Client: The target is an AA9 family lytic polysaccharide monooxygenase from leotiomyceta.

Target sequence: MAHKTLALATALLAAPFAHGHYIFSQLIVNDQPVGTDYTYIRKNTNTYMPSFTQDVINSSNLICNQGAQRATAETYEVKAGDKIGFKLWYNEFIEHPGPAFVYMSKAPGDVASYDGTGDWFKAYENGVSGSASEDTNWGTWQKDRIEFTINPEIPDGDYLVRPEHIAIHEAHVGKAQFYMECAQLRVTGGGNGTPGPLVKIPGLYSAEDPGIAFNKWAPNGAAEYVMPGPAVWGGGASSNIAASGGSNTSSAASAAEDSGLTAATTGQTSEGASSRGHAGSRAPGSGFGVSRVVGRTFQRVEDLP

Starting minibinder: MFTEKEILKAFKKFLEEFAKHAGLQDEYDVESIKEFADGMDEDTTLEDIEEFLDDEFDDPDDKDHFLRLFQNYLKRKER

The predicted pose of the binder on its target:
């Protein structure tokens, strides 16, 4: 085997590149793709990159990712009870261990003008079966999508629908990776359910939550994984019963109603979105770019006299 | 396990497929990718691919992500 073939083939066949990152870009309804990438899912300026715990946990960027609190997408009409999928962009796969969620928030009017600062409920979760130390035990391991069924008792209206995957392989050092996007759905044919427990985004998570500060690398095996956020809404007229019993929503309900969480959302996101949105340094027209990173740009500071 | 010729053939097909999906992603120069794919032939080498990748991607995160997508393409062809 020639050394050239071995070098490139080894790189291509070696462990995944460090950036096994992804975007939820394509809406699927009842197993059928609808539109194209970003037709019904808000485009963001973070692209395939994650948001890390310290940067996002108290930021409005946790809602729909960087730059996506204003509508950039159309609204798709669905029925209560429909199966909804959020497919990753071309050839992307969930290749980090961690939980997946879908949160929903009813817009007060047209979802296209809704920034997601209202109340949210968890519609779906997918965790781990068996040891959290084993990547293959996570339900989303190597999937290209998150899928759920809309509760048939959901009230009619416009919703932001937010798939999320939290990669936890570096969570033990405060670097859990948050991947989330927002779809715009109009739900019809629903019922009189009372979705809950209700939470705010940001506010639903703490950097210290056991499922966010999780250590999958613990020497004696990982602890039992505790799913972050509120309980999943169970459906029907009385579905809030389990969620109200012990969720941070019931204990934090008056604090969340205080809207004091507004201050927690303000300081980081505008700056983060601005710094990530510099497409000029990554612009299509690659002939303009000087290679600024690989091979020429890193003088290791440790090697300087 | 792929030979060099199999990798080169797969890379051309990957670029052609990728270009169809990349139109809404601002970080990719779709026309440059199409042009390289169209120019690939039986004389193309792995060094030509490495040179293309180095010229095309200024940001190593974008290059690594692109190569990850190709790795996933190759995994599909093994199955």

Consultant: All the complexes here are models, so every binding outcome is a prediction rather than a measurement.

Client: The first candidate makes H65->Y and N72->R in the binder. H65 lies against the target's H21 and Y48 and hydrogen-bonds to E92, while N72 meets target F93 and bonds to the backbone of N91. How does it fare?

Consultant: It scores far below the starting design, with no reliable placement on the target. Both replacements enlarge hydrogen-bonding residues and may spoil a close fit, but their effects can't be separated.

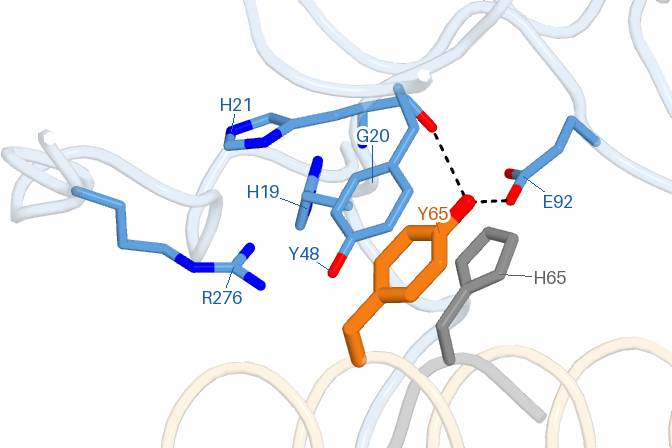
H65->Y near target H21, Y48 and E92, with the old side chain gray, the new one orange and target residues blue. In every panel, a dashed line is a polar contact in that particular model; the discussion ignores those that don't recur across predictions.

Client: What about Y28->A with F57->W? Y28 rests on target W89, and F57 grazes target S291.

Consultant: The pair is predicted to be harmful. The binder moves, and W57 finds target F288, but A28 has no lasting partner, and contacts with target Y90, K43 and T5 are lost elsewhere. The new aromatic contact apparently doesn't make up for these losses.

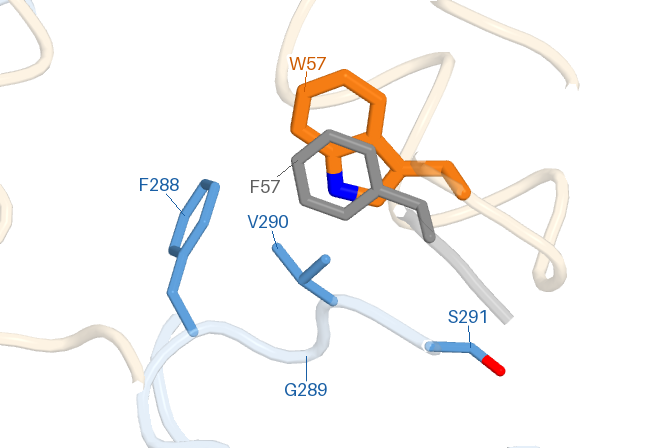
F57->W beside target residues F288 to S291.

Client: Next is H65->L with Q71->A. Q71 hydrogen-bonds to the target backbone at A11 and L12 and lies against L12 and F17.

Consultant: This scores far below the start, and no dependable complex emerges. Neither new side chain can form hydrogen bonds, so the design plausibly loses two anchors at once.

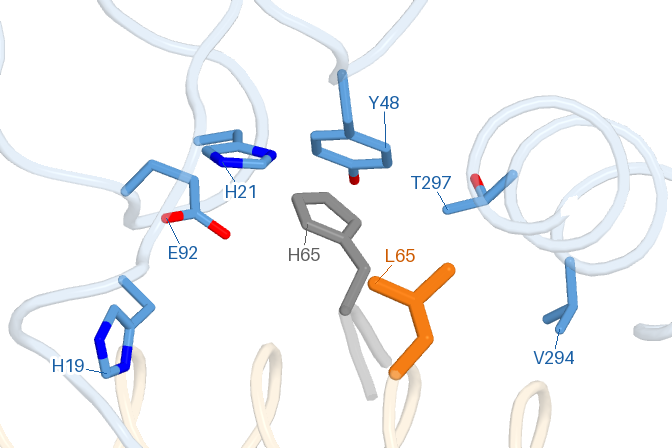
H65->L with target H19, H21, Y48 and E92.

Client: And I7->L with E56->D? I7 touches target A9, while E56 has no regular partner.

Consultant: These are predicted to be harmless, scoring about level with the start, which remains the best design so far. In a shifted arrangement, L7 meets target L12, and D56 brushes F288, R292 and V293. Both replacements preserve the side chain's character, which may explain the tolerance.

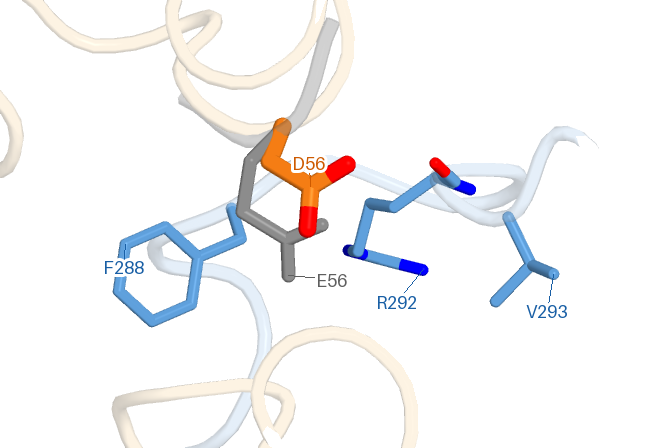
E56->D near target F288, R292 and V293, with the old binder overlaid on the new pose.

Client: How about A22->P, E27->V and Y73->M? On the target, A22 skims W89, E27 lies against T47, and Y73 lightly touches Y90 and N91.

Consultant: The trio is predicted to be helpful, and all three carry forward into the best design so far. V27 keeps T47 and adds W89, which binder L24 and H65 also reach as the binder resettles. P22 has no lasting contact, and M73 only grazes N91. Valine plausibly suits the tryptophan's nonpolar face better than glutamate does, though no replacement is isolated. The gain comes despite losing hydrogen bonds to target Y90 and K43.

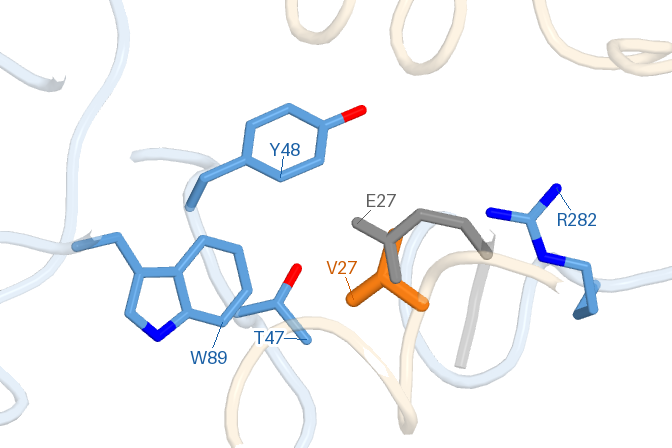
E27->V with target T47, Y48, W89 and R282.

Client: On that background, take M1->V, D62->E and R76->I. Binder M1 has no regular partner, D62 hydrogen-bonds to target Y48 through backbone and side chain, and R76 bonds to target N91 and touches F93.

Consultant: The candidate falls far below the best design so far. E62 forms a salt bridge with target R282, but the Y48 bonds disappear, including one from binder D61. I76 merely brushes N91, and V1 brushes F298. The salt bridge seems a poor exchange for those hydrogen bonds.

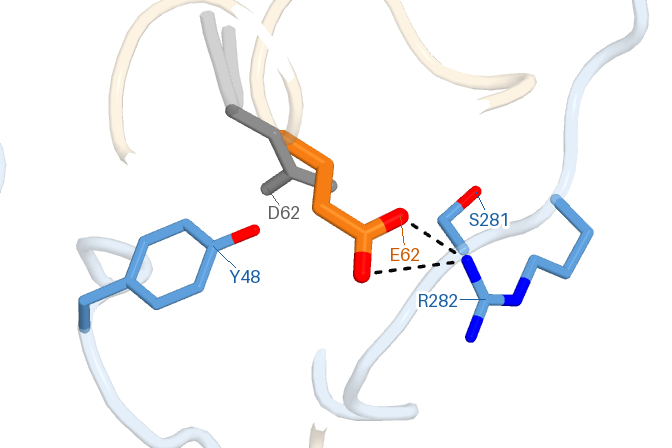
D62->E beside target Y48, S281 and R282.

Client: What happens with M1->R, H21->I and L69->A? Binder H21 rests on target Y90, and L69 lies against target N91 and E92, with a backbone hydrogen bond to N91.

Consultant: Together they are predicted to be very harmful, leaving the binder's position uncertain. Alanine could keep a backbone bond but fills less space than leucine, and isoleucine lacks histidine's flat ring. Either loss could matter.

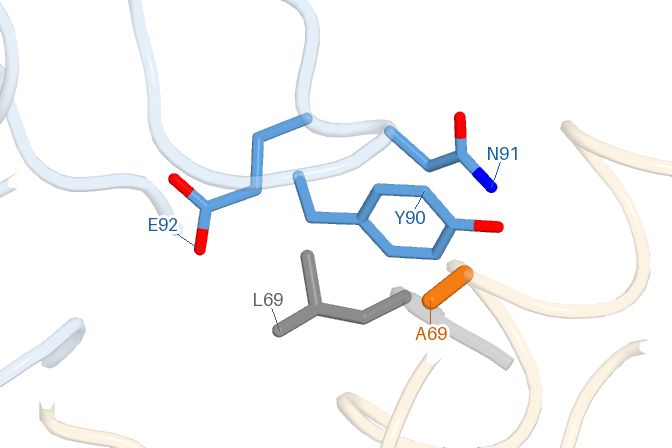
L69->A beside target Y90, N91 and E92.

Client: Consider F2->W, E47->L and F52->Q. Of these, only E47 has a regular contact, with the target's M1.

Consultant: This scores far below the best design so far. W2 reaches target L13, L47 touches M1 and K4, and Q52 meets F298, but the binder moves and loses contacts with target Y90, L8 and Y48. Those may be worth more than the additions. F52 might also support the binder's own fold.

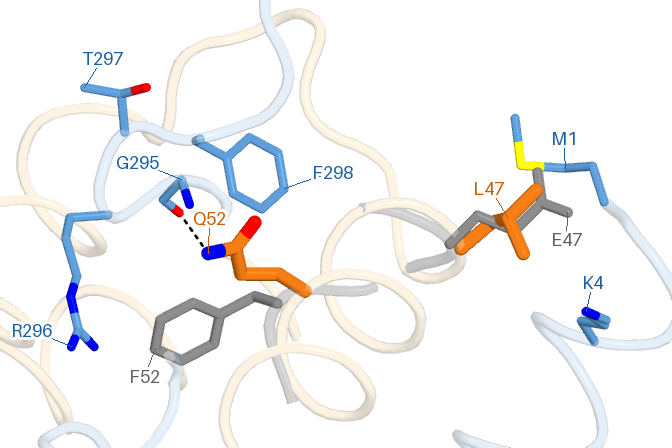
E47->L and F52->Q with target M1, K4 and G295 to F298, the old binder overlaid on the new pose.

Client: And T45->I with Q71->E? T45 makes no lasting contact, while Q71 now bonds to the backbone of target A11 and lies against L12 and F17.

Consultant: The predicted harm is large, and no trustworthy binding arrangement appears. Glutamate can't donate a hydrogen bond as glutamine does, and it brings charge to a nonpolar patch. That is a plausible cause, though T45->I may contribute.

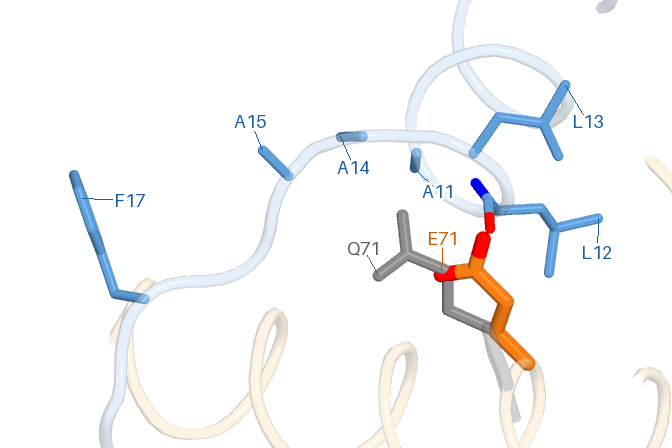
Q71->E beside target A11 to A15 and F17.

Client: Next come Y28->K, F36->L and E56->N. Y28 now only skims target Y48 and R282, and the other two have no regular partners.

Consultant: The result is far below the best design so far. K28 and L36 make no lasting contacts, and N56 meets target V290. Binder D26 loses its salt bridge to target K43, and V27 leaves T47, although contacts form with target W89 and R282. Losing two aromatic side chains may alter how the binder presents its second helix.

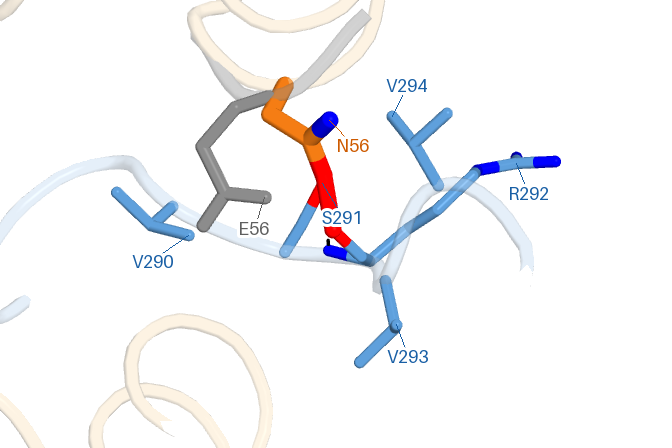
E56->N near target V290 to V294, with the old binder overlaid on the new pose.

Client: What of T45->V with E47->R? Again, T45 is unpartnered and E47 touches target M1.

Consultant: They are predicted to be strongly harmful, with no convincing complex. The sparse contacts don't explain it. Threonine just before a helix often caps it, which valine cannot do, and that would fit the isoleucine candidate too, but the charge reversal could also matter.

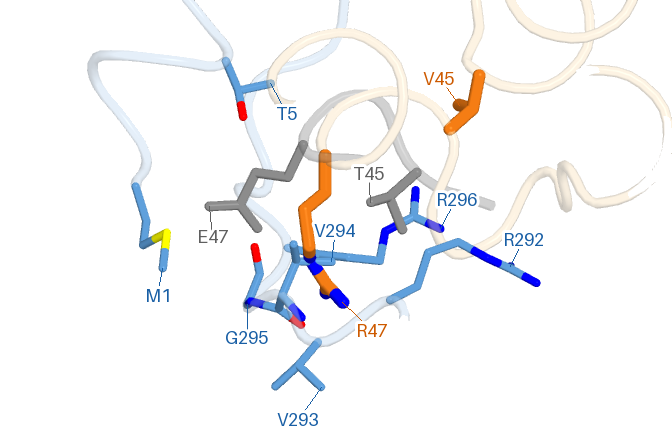
E47->R and T45->V with target M1, T5 and R292 to R296, the variant overlaid on the earlier design's pose.

Client: Now H65->Y with R68->N. H65 touches target Y48 and W89 and bonds to E92, while R68 touches target F17 and forms a salt bridge with E95.

Consultant: This scores below the best design so far. Y65 keeps Y48 and the E92 bond and meets target H21, but it and binder V27 both lose W89. N68 keeps F17 without the salt bridge. Tyrosine can evidently be accommodated in this model, so the cost may lie in the lost charge pair or the altered fit at W89.

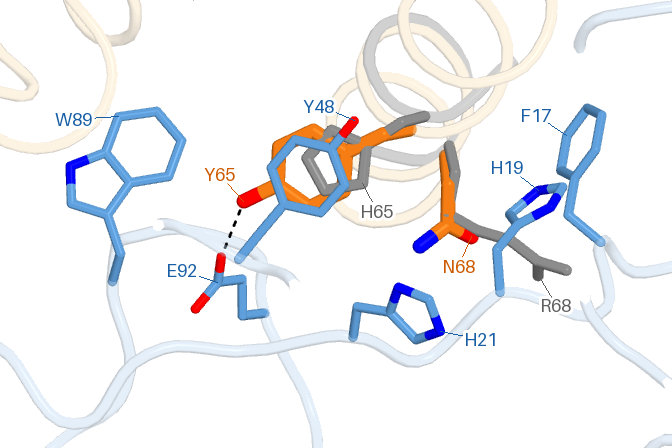
H65->Y and R68->N with target F17, H19, H21, Y48, W89 and E92, the old binder overlaid on the new pose.

Client: How do T3->Y, Y28->N and E51->N do? Only Y28 touches the target, lightly, at Y48 and R282.

Consultant: The set is predicted to be harmful. Y3 and N28 find no lasting partners, and N51 grazes target K4. As with K28, the binder loses its hold on target K43 and T47 while other residues reach W89. The repetition suggests that Y28 helps position binder D26 and V27.

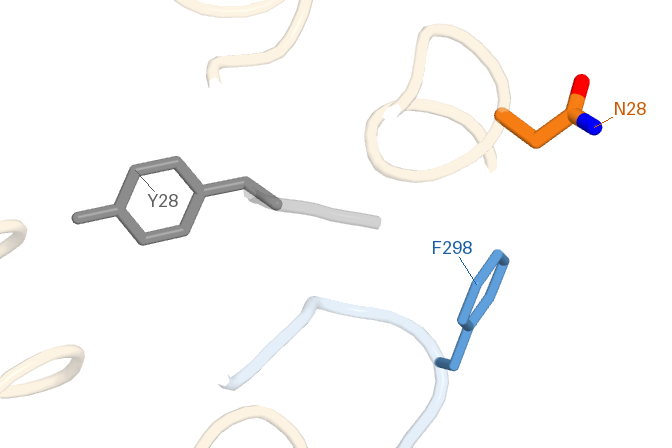
Y28->N with target F298, the old binder overlaid on the new pose.

Client: What about P60->E and K63->L? Neither residue has a regular target contact.

Consultant: This candidate scores above the best design so far and takes its place, carrying both replacements forward. Neither new residue engages the target, and some contacts with target L8 and F17 drop away, so contacts don't explain the gain. Glutamate and leucine both favor helices and may steady the start of the binder's fifth helix.

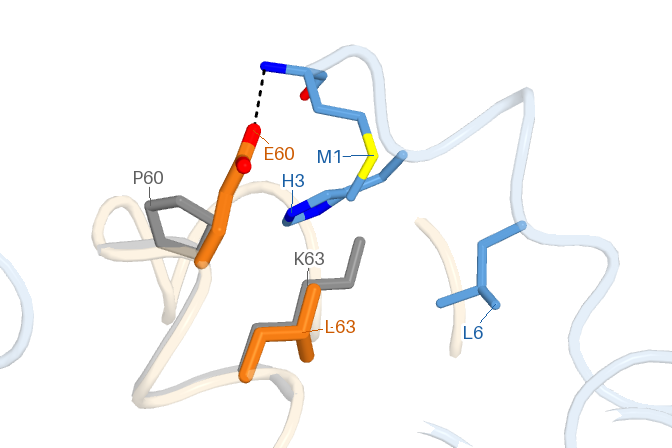
P60->E and K63->L with target M1, H3 and L6.

Client: From there, consider Y28->F with R76->Q. Y28 skims target Y48, and R76 hydrogen-bonds to target N91.

Consultant: It comes in below the best design so far. F28 grazes target W89, which binder H65 loses, and Q76 only brushes N91 and F93. As with isoleucine, a shorter side chain at 76 loses the N91 bond, a possible cause alongside the missing tyrosine hydroxyl.

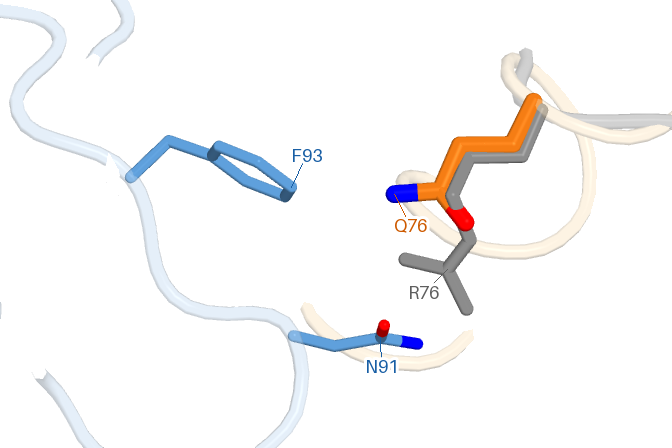
R76->Q beside target N91 and F93.

Client: Which design is best overall?

Consultant: The one with A22->P, E27->V, P60->E, K63->L and Y73->M. It scores far above the start, and its interface is confidently predicted.

Final sequence: MFTEKEILKAFKKFLEEFAKHPGLQDVYDVESIKEFADGMDEDTTLEDIEEFLDDEFDDEDDLDHFLRLFQNMLKRKER

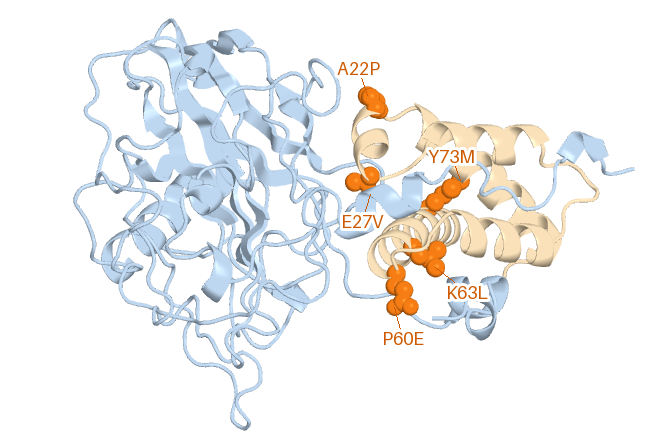
The final complex, with the target pale blue, the binder pale orange and side chains that differ from the start as orange spheres.

Client: So what does this target want from a binder?

Consultant: The predictions favor a fifth helix with well-placed polar groups: a short acid at 62 for target Y48 and R282, histidine at 65 for E92, arginine at 68 for E95, glutamine at 71 for the backbone at L12 and A15, and asparagine at 72 and arginine at 76 for N91. Among them, binder L69 fits against target N91 and E92, while L67 and F70 cover target L12.

They also favor nonpolar side chains at 24 and 27 against target W89, aspartate at 26 for K43, and rings at 14 and 21 against Y90. Helix-friendly residues appear useful at 60 and 63.

They discourage trading those hydrogen bonds and salt bridges for scattered contacts around target F288 to F298, or replacing binder Y28 and T45 just because they make little contact. Since replacements always come in groups, each single-position preference remains an inference.